# Changing a nanobody against a Rummeliibacillus phosphopantetheine-binding protein

The target is a phosphopantetheine-binding protein from Rummeliibacillus, possibly a single domain of it.

Target sequence: MTKQELKTLVQEYLDEDLEEVDWTESLLDLGMDSIRMMAIVDDIRVTGINVNFMEFAEKPSLEGWYNAITLHTN

Starting nanobody, numbered sequentially along its chain: DVQLVESGGGLVQPGGSLRLSCAASGDSISNLFVGWYRQAPGKQRELVATIETSGYINYADSVKGRFTISRDNAKNTVYLQMNSLRPEDTAVYYCNALRLGPGGGIYSYWGQGTLVTVSS

In silico complex, binder last:
Amino acid sequence: MTKQELKTLVQEYLDEDLEEVDWTESLLDLGMDSIRMMAIVDDIRVTGINVNFMEFAEKPSLEGWYNAITLHTN
Amino acid sequence: DVQLVESGGGLVQPGGSLRLSCAASGDSISNLFVGWYRQAPGKQRELVATIETSGYINYADSVKGRFTISRDNAKNTVYLQMNSLRPEDTAVYYCNALRLGPGGGIYSYWGQGTLVTVSS
């Protein structure tokens, strides 16, 4: 999963425009919640990447999620 | 609120086994996302194994086939069975639980940790 693919996926769950967002910014501050976070985790798992919800909850930012996805891609 | 108490750490020889326990109180473990983390001196804390409320289980690659996470709802306890232990498994092991709250909040709870030493 690329950075652009991740941003596009997360954008589907948020009203805030992610185009200019700092990748270290907390997605919780942008309106992310646990329900949407779990839905995003499920969407990623459908692509064959076994990401862990607890990793997403620990670092809820685009950078944190991209790093977690990369860890589980290989 | 939720409290977690780890037990079962100790000194074991390479190739040995230990079972860690994480006893929860204040909520049912069936309502919690529970994970085992470990931290060796001078290293970053790493996720070892998780069990979600649904029963979905995930392992770090470094422990797959050697470690097994399970839960016993009647005892409100999550276990980590560690087999074929290696010196690189030496760390403090922490139990973590997440509870999803109303309004989409996430509440995180940590145990105090239990030391596992794998050495001759």
């Amino acid at each position: 999963m690329t950075k652009q693919e991740l941003k596009t996926l997360v954008q589907e769950y948020l009203d805030e425009d992610l185009e200019e967002v700092d990748w270290t910014e907390s997605l919780l501050d942008l309106g992310m919640d646990s329900i949407r976070m779990m839905a995003i985790v499920d969407d990623i798992r459908v692509t064959g990447i076994n990401v862990n919800f607890m990793e997403f909850a620990e670092k809820p930012s685009l950078e944190g999620w991209y790093n977690a996805i990369t860890l589980h891609t290989n | 609120d939720v409290q977690l108490v780890e037990s079962g750490g100790g000194l074991v020889q390479p190739g040995g086994s230990l079972r860690l326990s994480c006893a929860a109180s204040g909520d049912s473990i069936s309502n919690l996302f529970v994970g085992w983390y470990r931290q060796a001196p001078g290293k970053q804390r790493e996720l070892v194994a998780t069990i979600e409320t649904s029963g979905y289980i995930n392992y770090a690659d470094s422990v797959k086939g050697r470690f097994t996470i399970s839960r016993d709802n009647a005892k409100n306890t999550v276990y980590l069975q560690m087999n074929s232990l290696r010196p690189e498994d030496t760390a403090v092991y922490y139990c973590n639980a997440l509870r999803l709250g109303p309004g989409g909040g996430i509440y995180s709870y940590w145990g105090q940790g239990t030391l596992v030493t794998v050495s001759s």

All structures and binding effects here are predictions from computer-modelled interfaces, not measurements.

## F33H + Y56R

With the starting nanobody as the reference, is F33H + Y56R a gain, a loss or neutral for binding?

Prediction: Neutral. In the binder's CDR1, F33 lies against target M38, F53 and M54; the smaller, more polar histidine keeps F53 and M54 but gives up M38. In CDR2, R56 preserves the tyrosine's packing on target R45 and its hydrogen bond to target N50, although it puts two positive charges close together. Each change could be harmless, or they could offset each other.

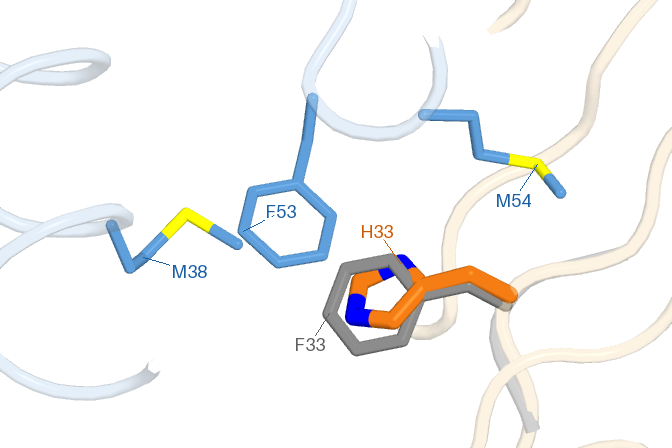
F33H beside target M38, F53 and M54, with the old side chain gray, the new one orange and target residues blue. These views use one predicted model apiece and draw its polar contacts as dashes; the text goes by what most predictions agree on, which may be fewer bonds.

## L98F

Is L98F better than the reference, worse, or a tie?

Prediction: Worse. L98, in the binder's CDR3, rests on the hydrophobic side chains of target F53 and M54. Phenylalanine is also hydrophobic, but larger and more rigid, so it may fit poorly. The variant yields no reliable pose to test that idea.

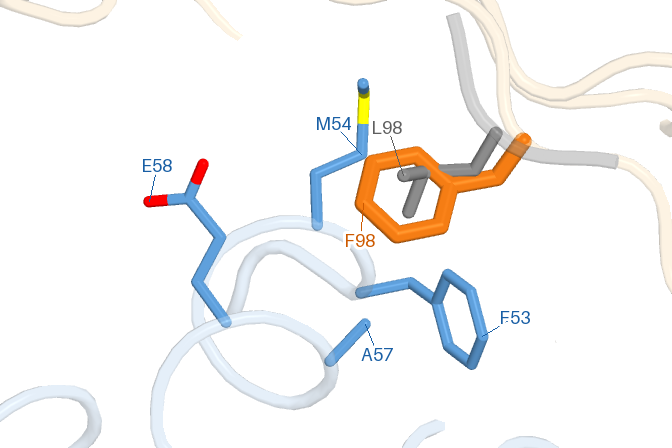
L98F with target F53, M54, A57 and E58.

## F33G

What does F33G do to the interaction with the target?

Prediction: It loosens the interaction. Glycine removes the binder ring that covers target M38, F53 and M54. The new pose is too uncertain to interpret, but since histidine was tolerated alongside Y56R, this position probably needs bulk against those helical residues.

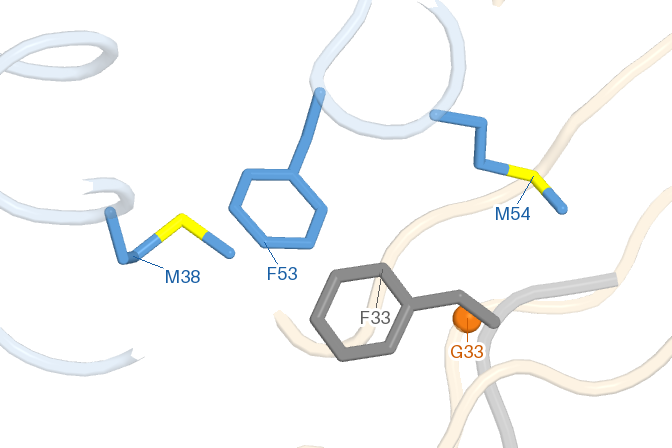
F33G with target M38, F53 and M54.

## Y56F

Does binding go up, go down or stay flat after Y56F?

Prediction: Flat. Without its hydroxyl, binder residue 56 no longer hydrogen-bonds to target N50, yet the ring still lies against target R45 and now against N50 too. Either that bond is worth little here or the packing makes up for it. The starting nanobody remains the reference.

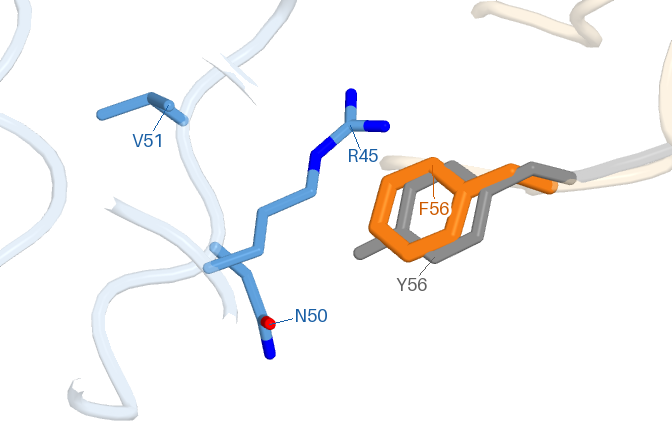
Y56F with target R45, N50 and V51.

## Y56R + N58F

Is Y56R + N58F beneficial, detrimental or neutral?

Prediction: Beneficial, by a wide margin. Binder N58, in CDR2, hydrogen-bonds to the backbone of target N50. F58 trades that bond for packing across the target's N50, V51 and N52 loop and helical H72. R56 lies along target R45 despite their like charges, and both touches and hydrogen-bonds to target N50.

Elsewhere, binder E52 and G105 gain hydrogen bonds to the target's F53 backbone and S34, respectively. The salt bridge from the binder's own R45 to target E58 disappears, as does binder T50's packing on target N52. Broader coverage of the loop may explain the gain, but neither change can take sole credit. This variant becomes the reference.

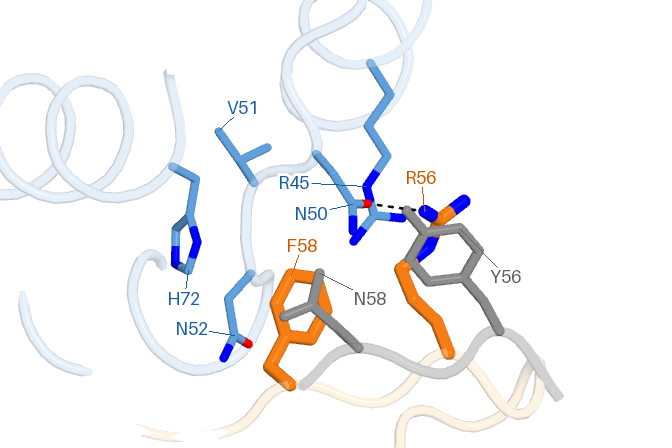
Y56R + N58F with target R45, N50, V51, N52 and H72.

## R56N

Against this new reference, is R56N a gain, a loss or neutral?

Prediction: A large loss. Asparagine removes the like-charge pairing with target R45, but it only grazes that residue and target N50. The recently gained hydrogen bonds from binder E52 and G105 also vanish. Tyrosine, phenylalanine and arginine all span this gap, which suggests that reach matters more than charge.

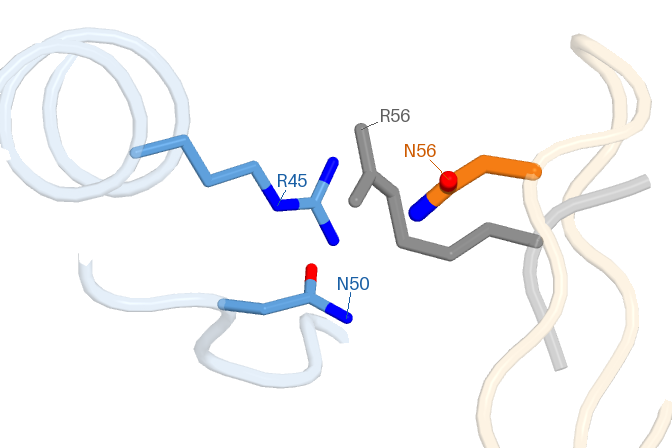
R56N with target R45 and N50.

## L100I

Is L100I better, worse or a tie?

Prediction: Much worse. Binder L100, in CDR3, sits against target S34 and F53. Isoleucine has the same size but branches closer to the backbone, which may be awkward here. With no dependable pose for the variant, that remains a guess.

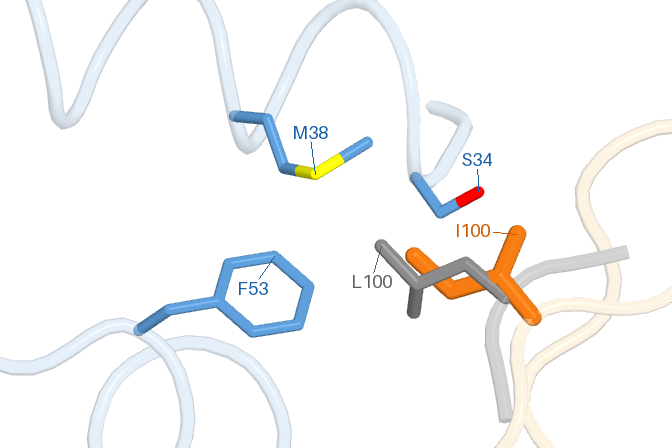
L100I with target S34, M38 and F53.

## F58W

What does F58W do to the interaction?

Prediction: It loosens the interaction. The larger binder ring keeps target N52 and H72 but leaves N50 and V51. Binder framework residue Y37 gains packing and a hydrogen bond with target E58, evidently without compensating. Tryptophan may be too bulky to settle against this loop.

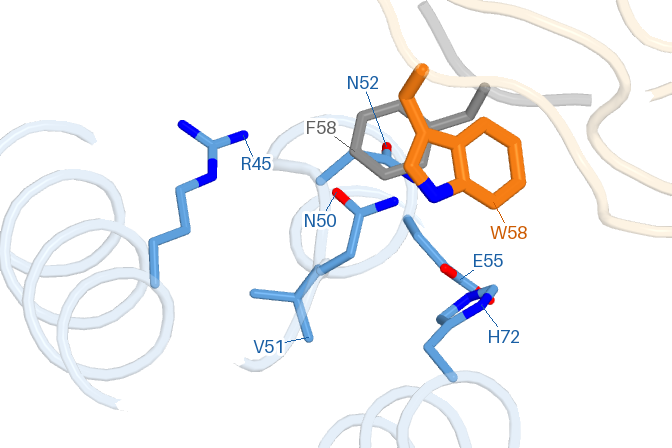
F58W with target N50, V51, N52 and H72.

## G104M

Is binding up, down or flat after G104M?

Prediction: Sharply down. G104, in the binder's CDR3, uses its backbone to hydrogen-bond with target S34, including a backbone-to-backbone link. Methionine loses this bonding and leans on target D33 instead. Having no side chain, glycine probably allows a close approach or a backbone bend that methionine cannot match.

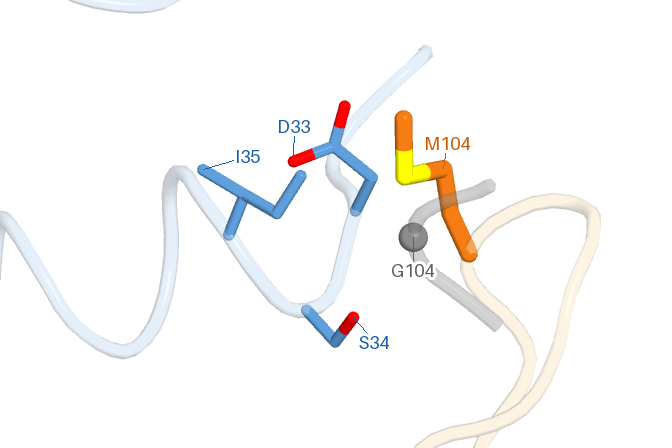
G104M with target D33, S34 and I35.

## L98M + L100M

Would you call L98M + L100M beneficial, detrimental or neutral?

Prediction: Detrimental. In this reference, binder L98 touches only target M54, whereas M98 extends to A57 and E58 as well. M100 keeps the leucine's partners, target S34 and F53. Binder Y37 and I106 pick up target E58 and A57, respectively, while binder F58 loses target H72.

The contacts do not readily explain the decline. Flexible methionines may cost more to hold in place, but we cannot tell which change is responsible.

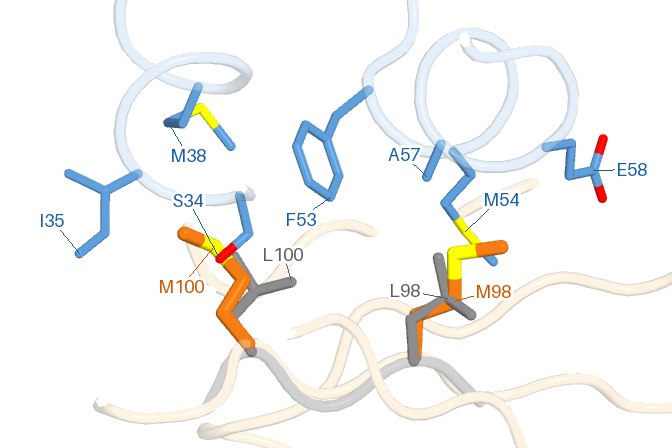
L98M + L100M with target S34, F53, M54, A57 and E58.

## F58S

Is F58S a gain, a loss or neutral?

Prediction: A loss. The binder's phenylalanine covers target N50, V51, N52 and H72; serine merely brushes N52. Binder L98 gains contact with target F53, but binder E52 loses its hydrogen bond to that residue's backbone. A small polar side chain seems to leave too little packing against the loop.

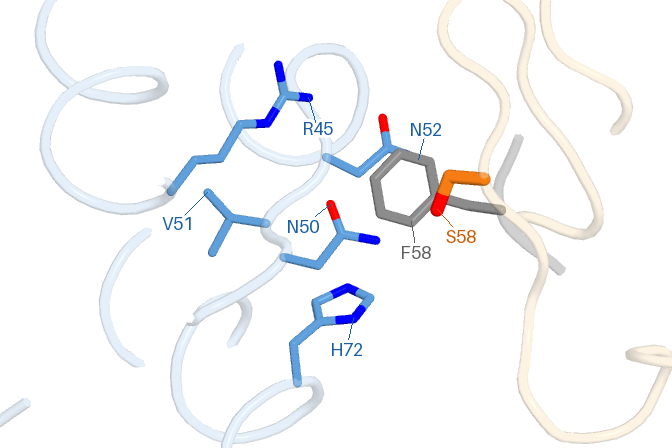
F58S with target N50, V51, N52 and H72.

## F58I

Is F58I better, worse or a tie?

Prediction: Better. Isoleucine itself touches only target N52, but other binder residues engage: Y37 hydrogen-bonds to target E58, T50 packs on target N52 again, and N96 meets target M54. Taken with serine and tryptophan, this suggests that a medium-sized hydrophobic side chain fills the space while letting its neighbors settle. This variant, carrying R56 and I58, becomes the reference.

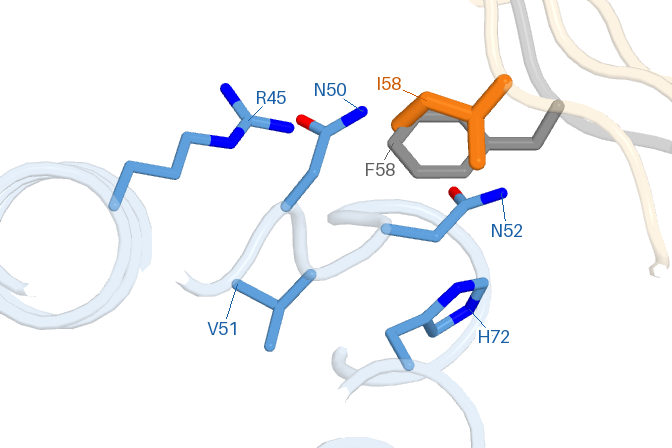
F58I with target N50, V51, N52 and H72.

## L98F with I58 in place

What does L98F do to the interaction now?

Prediction: It loosens the interaction greatly. Binder L98 contacts target F53 and M54 in this reference. The aromatic ring keeps M54 but swaps F53 for A57, while binder T50 and N96 lose their packing on target N52 and M54, respectively. The extra bulk appears to disturb the fit beyond its own position.

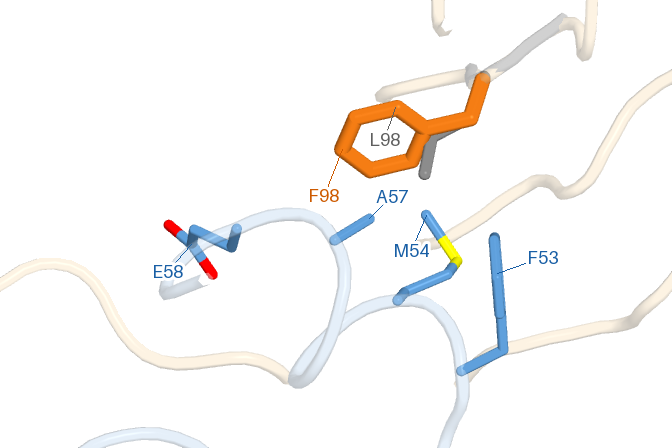
L98F with target F53, M54, A57 and E58.

## L98F + G103Y

Does binding go up, go down or stay flat after L98F + G103Y?

Prediction: Far down. Binder F98 again lies on target M54 and A57, without the leucine's contact to F53. Position 103, also in CDR3, has no lasting contact with the target as either glycine or tyrosine. Since L98F alone gives a large drop, it is the likely cause.

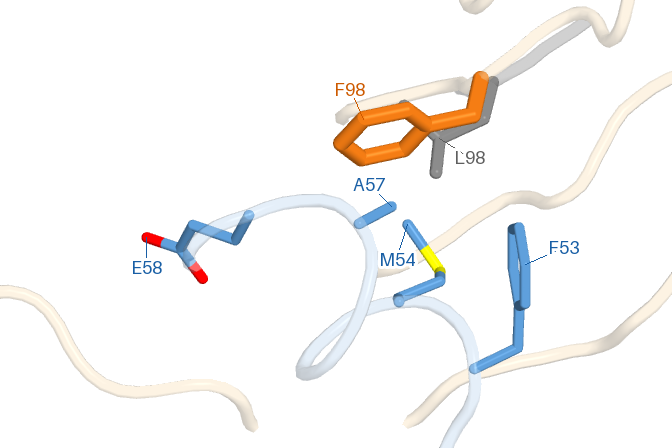
The L98F change of this pair, with target F53, M54, A57 and E58.

## L100I with I58 in place

In this background, is L100I beneficial, detrimental or neutral?

Prediction: Detrimental. Binder I100 touches target S34 and F53 just as leucine does, but nearby binder L98 loses its hold on F53. The different branching may shift how the two CDR3 side chains share that ring. Keeping the same partners does not guarantee the same fit.

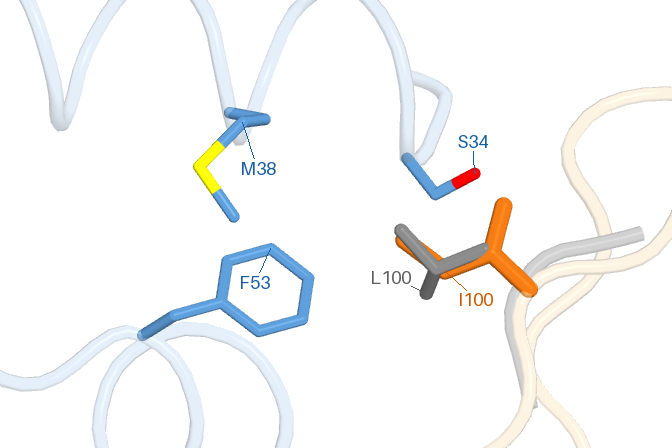
L100I with target S34, M38 and F53.

## I106G

Is I106G a gain, a loss or neutral?

Prediction: A large loss. Binder I106, in CDR3, rests on the target helix at S34 and M37. Glycine makes no persistent contact, and binder Y37 also loses its hydrogen bond to target E58. Removing the side chain probably both uncovers a hydrophobic surface and makes the binder loop floppier.

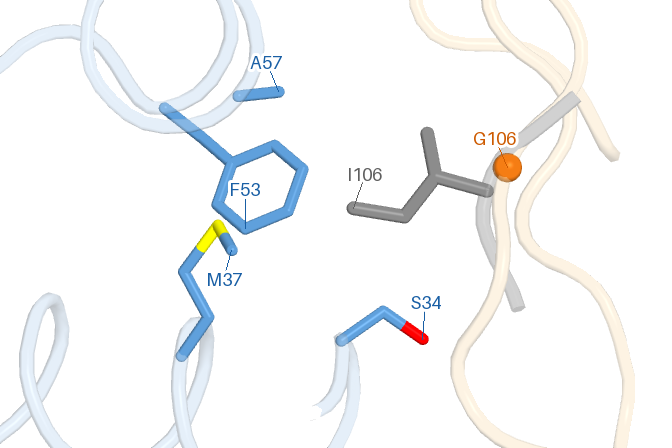
I106G with target S34, M37, F53 and A57.

## G103Y

On its own, is G103Y better, worse or a tie?

Prediction: A tie. Neither glycine nor tyrosine at binder position 103 engages the target consistently, so the ring seems to add nothing and obstruct nothing. This supports blaming L98F for the earlier pair's decline. The reference keeps G103.

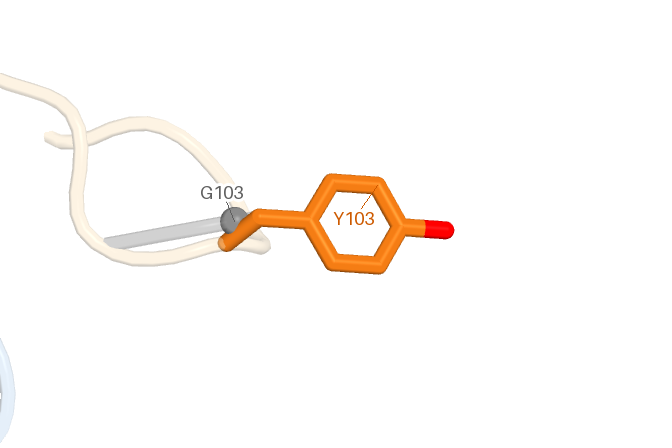
G103Y, with no target residue close enough to be drawn.

## I58F + L98F

What does I58F + L98F do to the interaction?

Prediction: It loosens the interaction markedly. Binder F58 adds target N50 and V51 to the N52 contact of isoleucine. Binder F98 leaves target F53 and lies on M54, A57 and E58. Meanwhile, binder T50 and N96 lose their packing on target N52 and M54. Each phenylalanine has already fared worse than the residue it replaces here, so both may contribute.

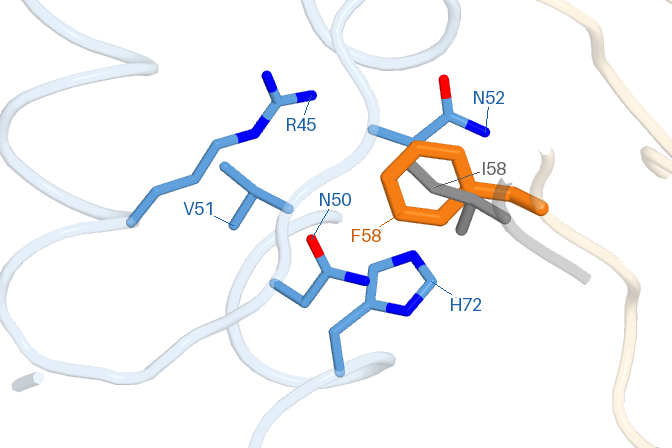
The I58F change of this pair, with target N50, V51, N52 and H72.

## What this target wants from a binder

The best design carries Y56R + N58I relative to the start. Its predicted binding is far better, although the modelled interface is only moderately certain.

Final sequence: DVQLVESGGGLVQPGGSLRLSCAASGDSISNLFVGWYRQAPGKQRELVATIETSGRIIYADSVKGRFTISRDNAKNTVYLQMNSLRPEDTAVYYCNALRLGPGGGIYSYWGQGTLVTVSS

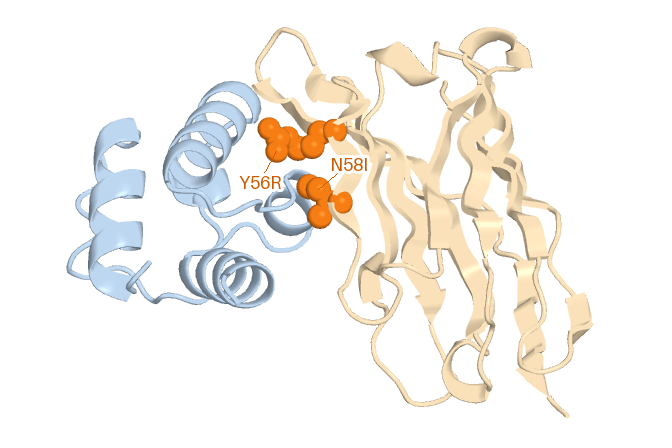
The whole final complex, with the target pale blue, the binder pale orange and the side chains that differ from the start as orange spheres.

The predictions favor well-fitted hydrophobic cover over the target's helical M37, M38, F53 and M54. The binder supplies it with a ring at 33, leucines at 98 and 100, and isoleucine at 106. They also favor glycine at binder position 104, whose backbone bonds to target S34.

Along the target's N50 to N52 loop, the preferred combination is a long side chain at binder position 56, here arginine reaching target R45 and N50, and a medium-sized hydrophobic one at 58, ideally isoleucine among those tried. Polar contacts complete the modelled interface, though no variant changes these residues: binder E52 pairs with target R45, binder T50 with target N52, and binder Y37 and R45 with target E58.

In the binder, the predictions argue against glycine at 33 or 106, asparagine at 56, serine or tryptophan at 58, phenylalanine at 98, isoleucine at 100, paired methionines at 98 and 100, and methionine at 104. Position 103 tolerates tyrosine without benefit. Throughout, a side chain that fits alongside its neighbors tends to matter more than one that touches many target residues.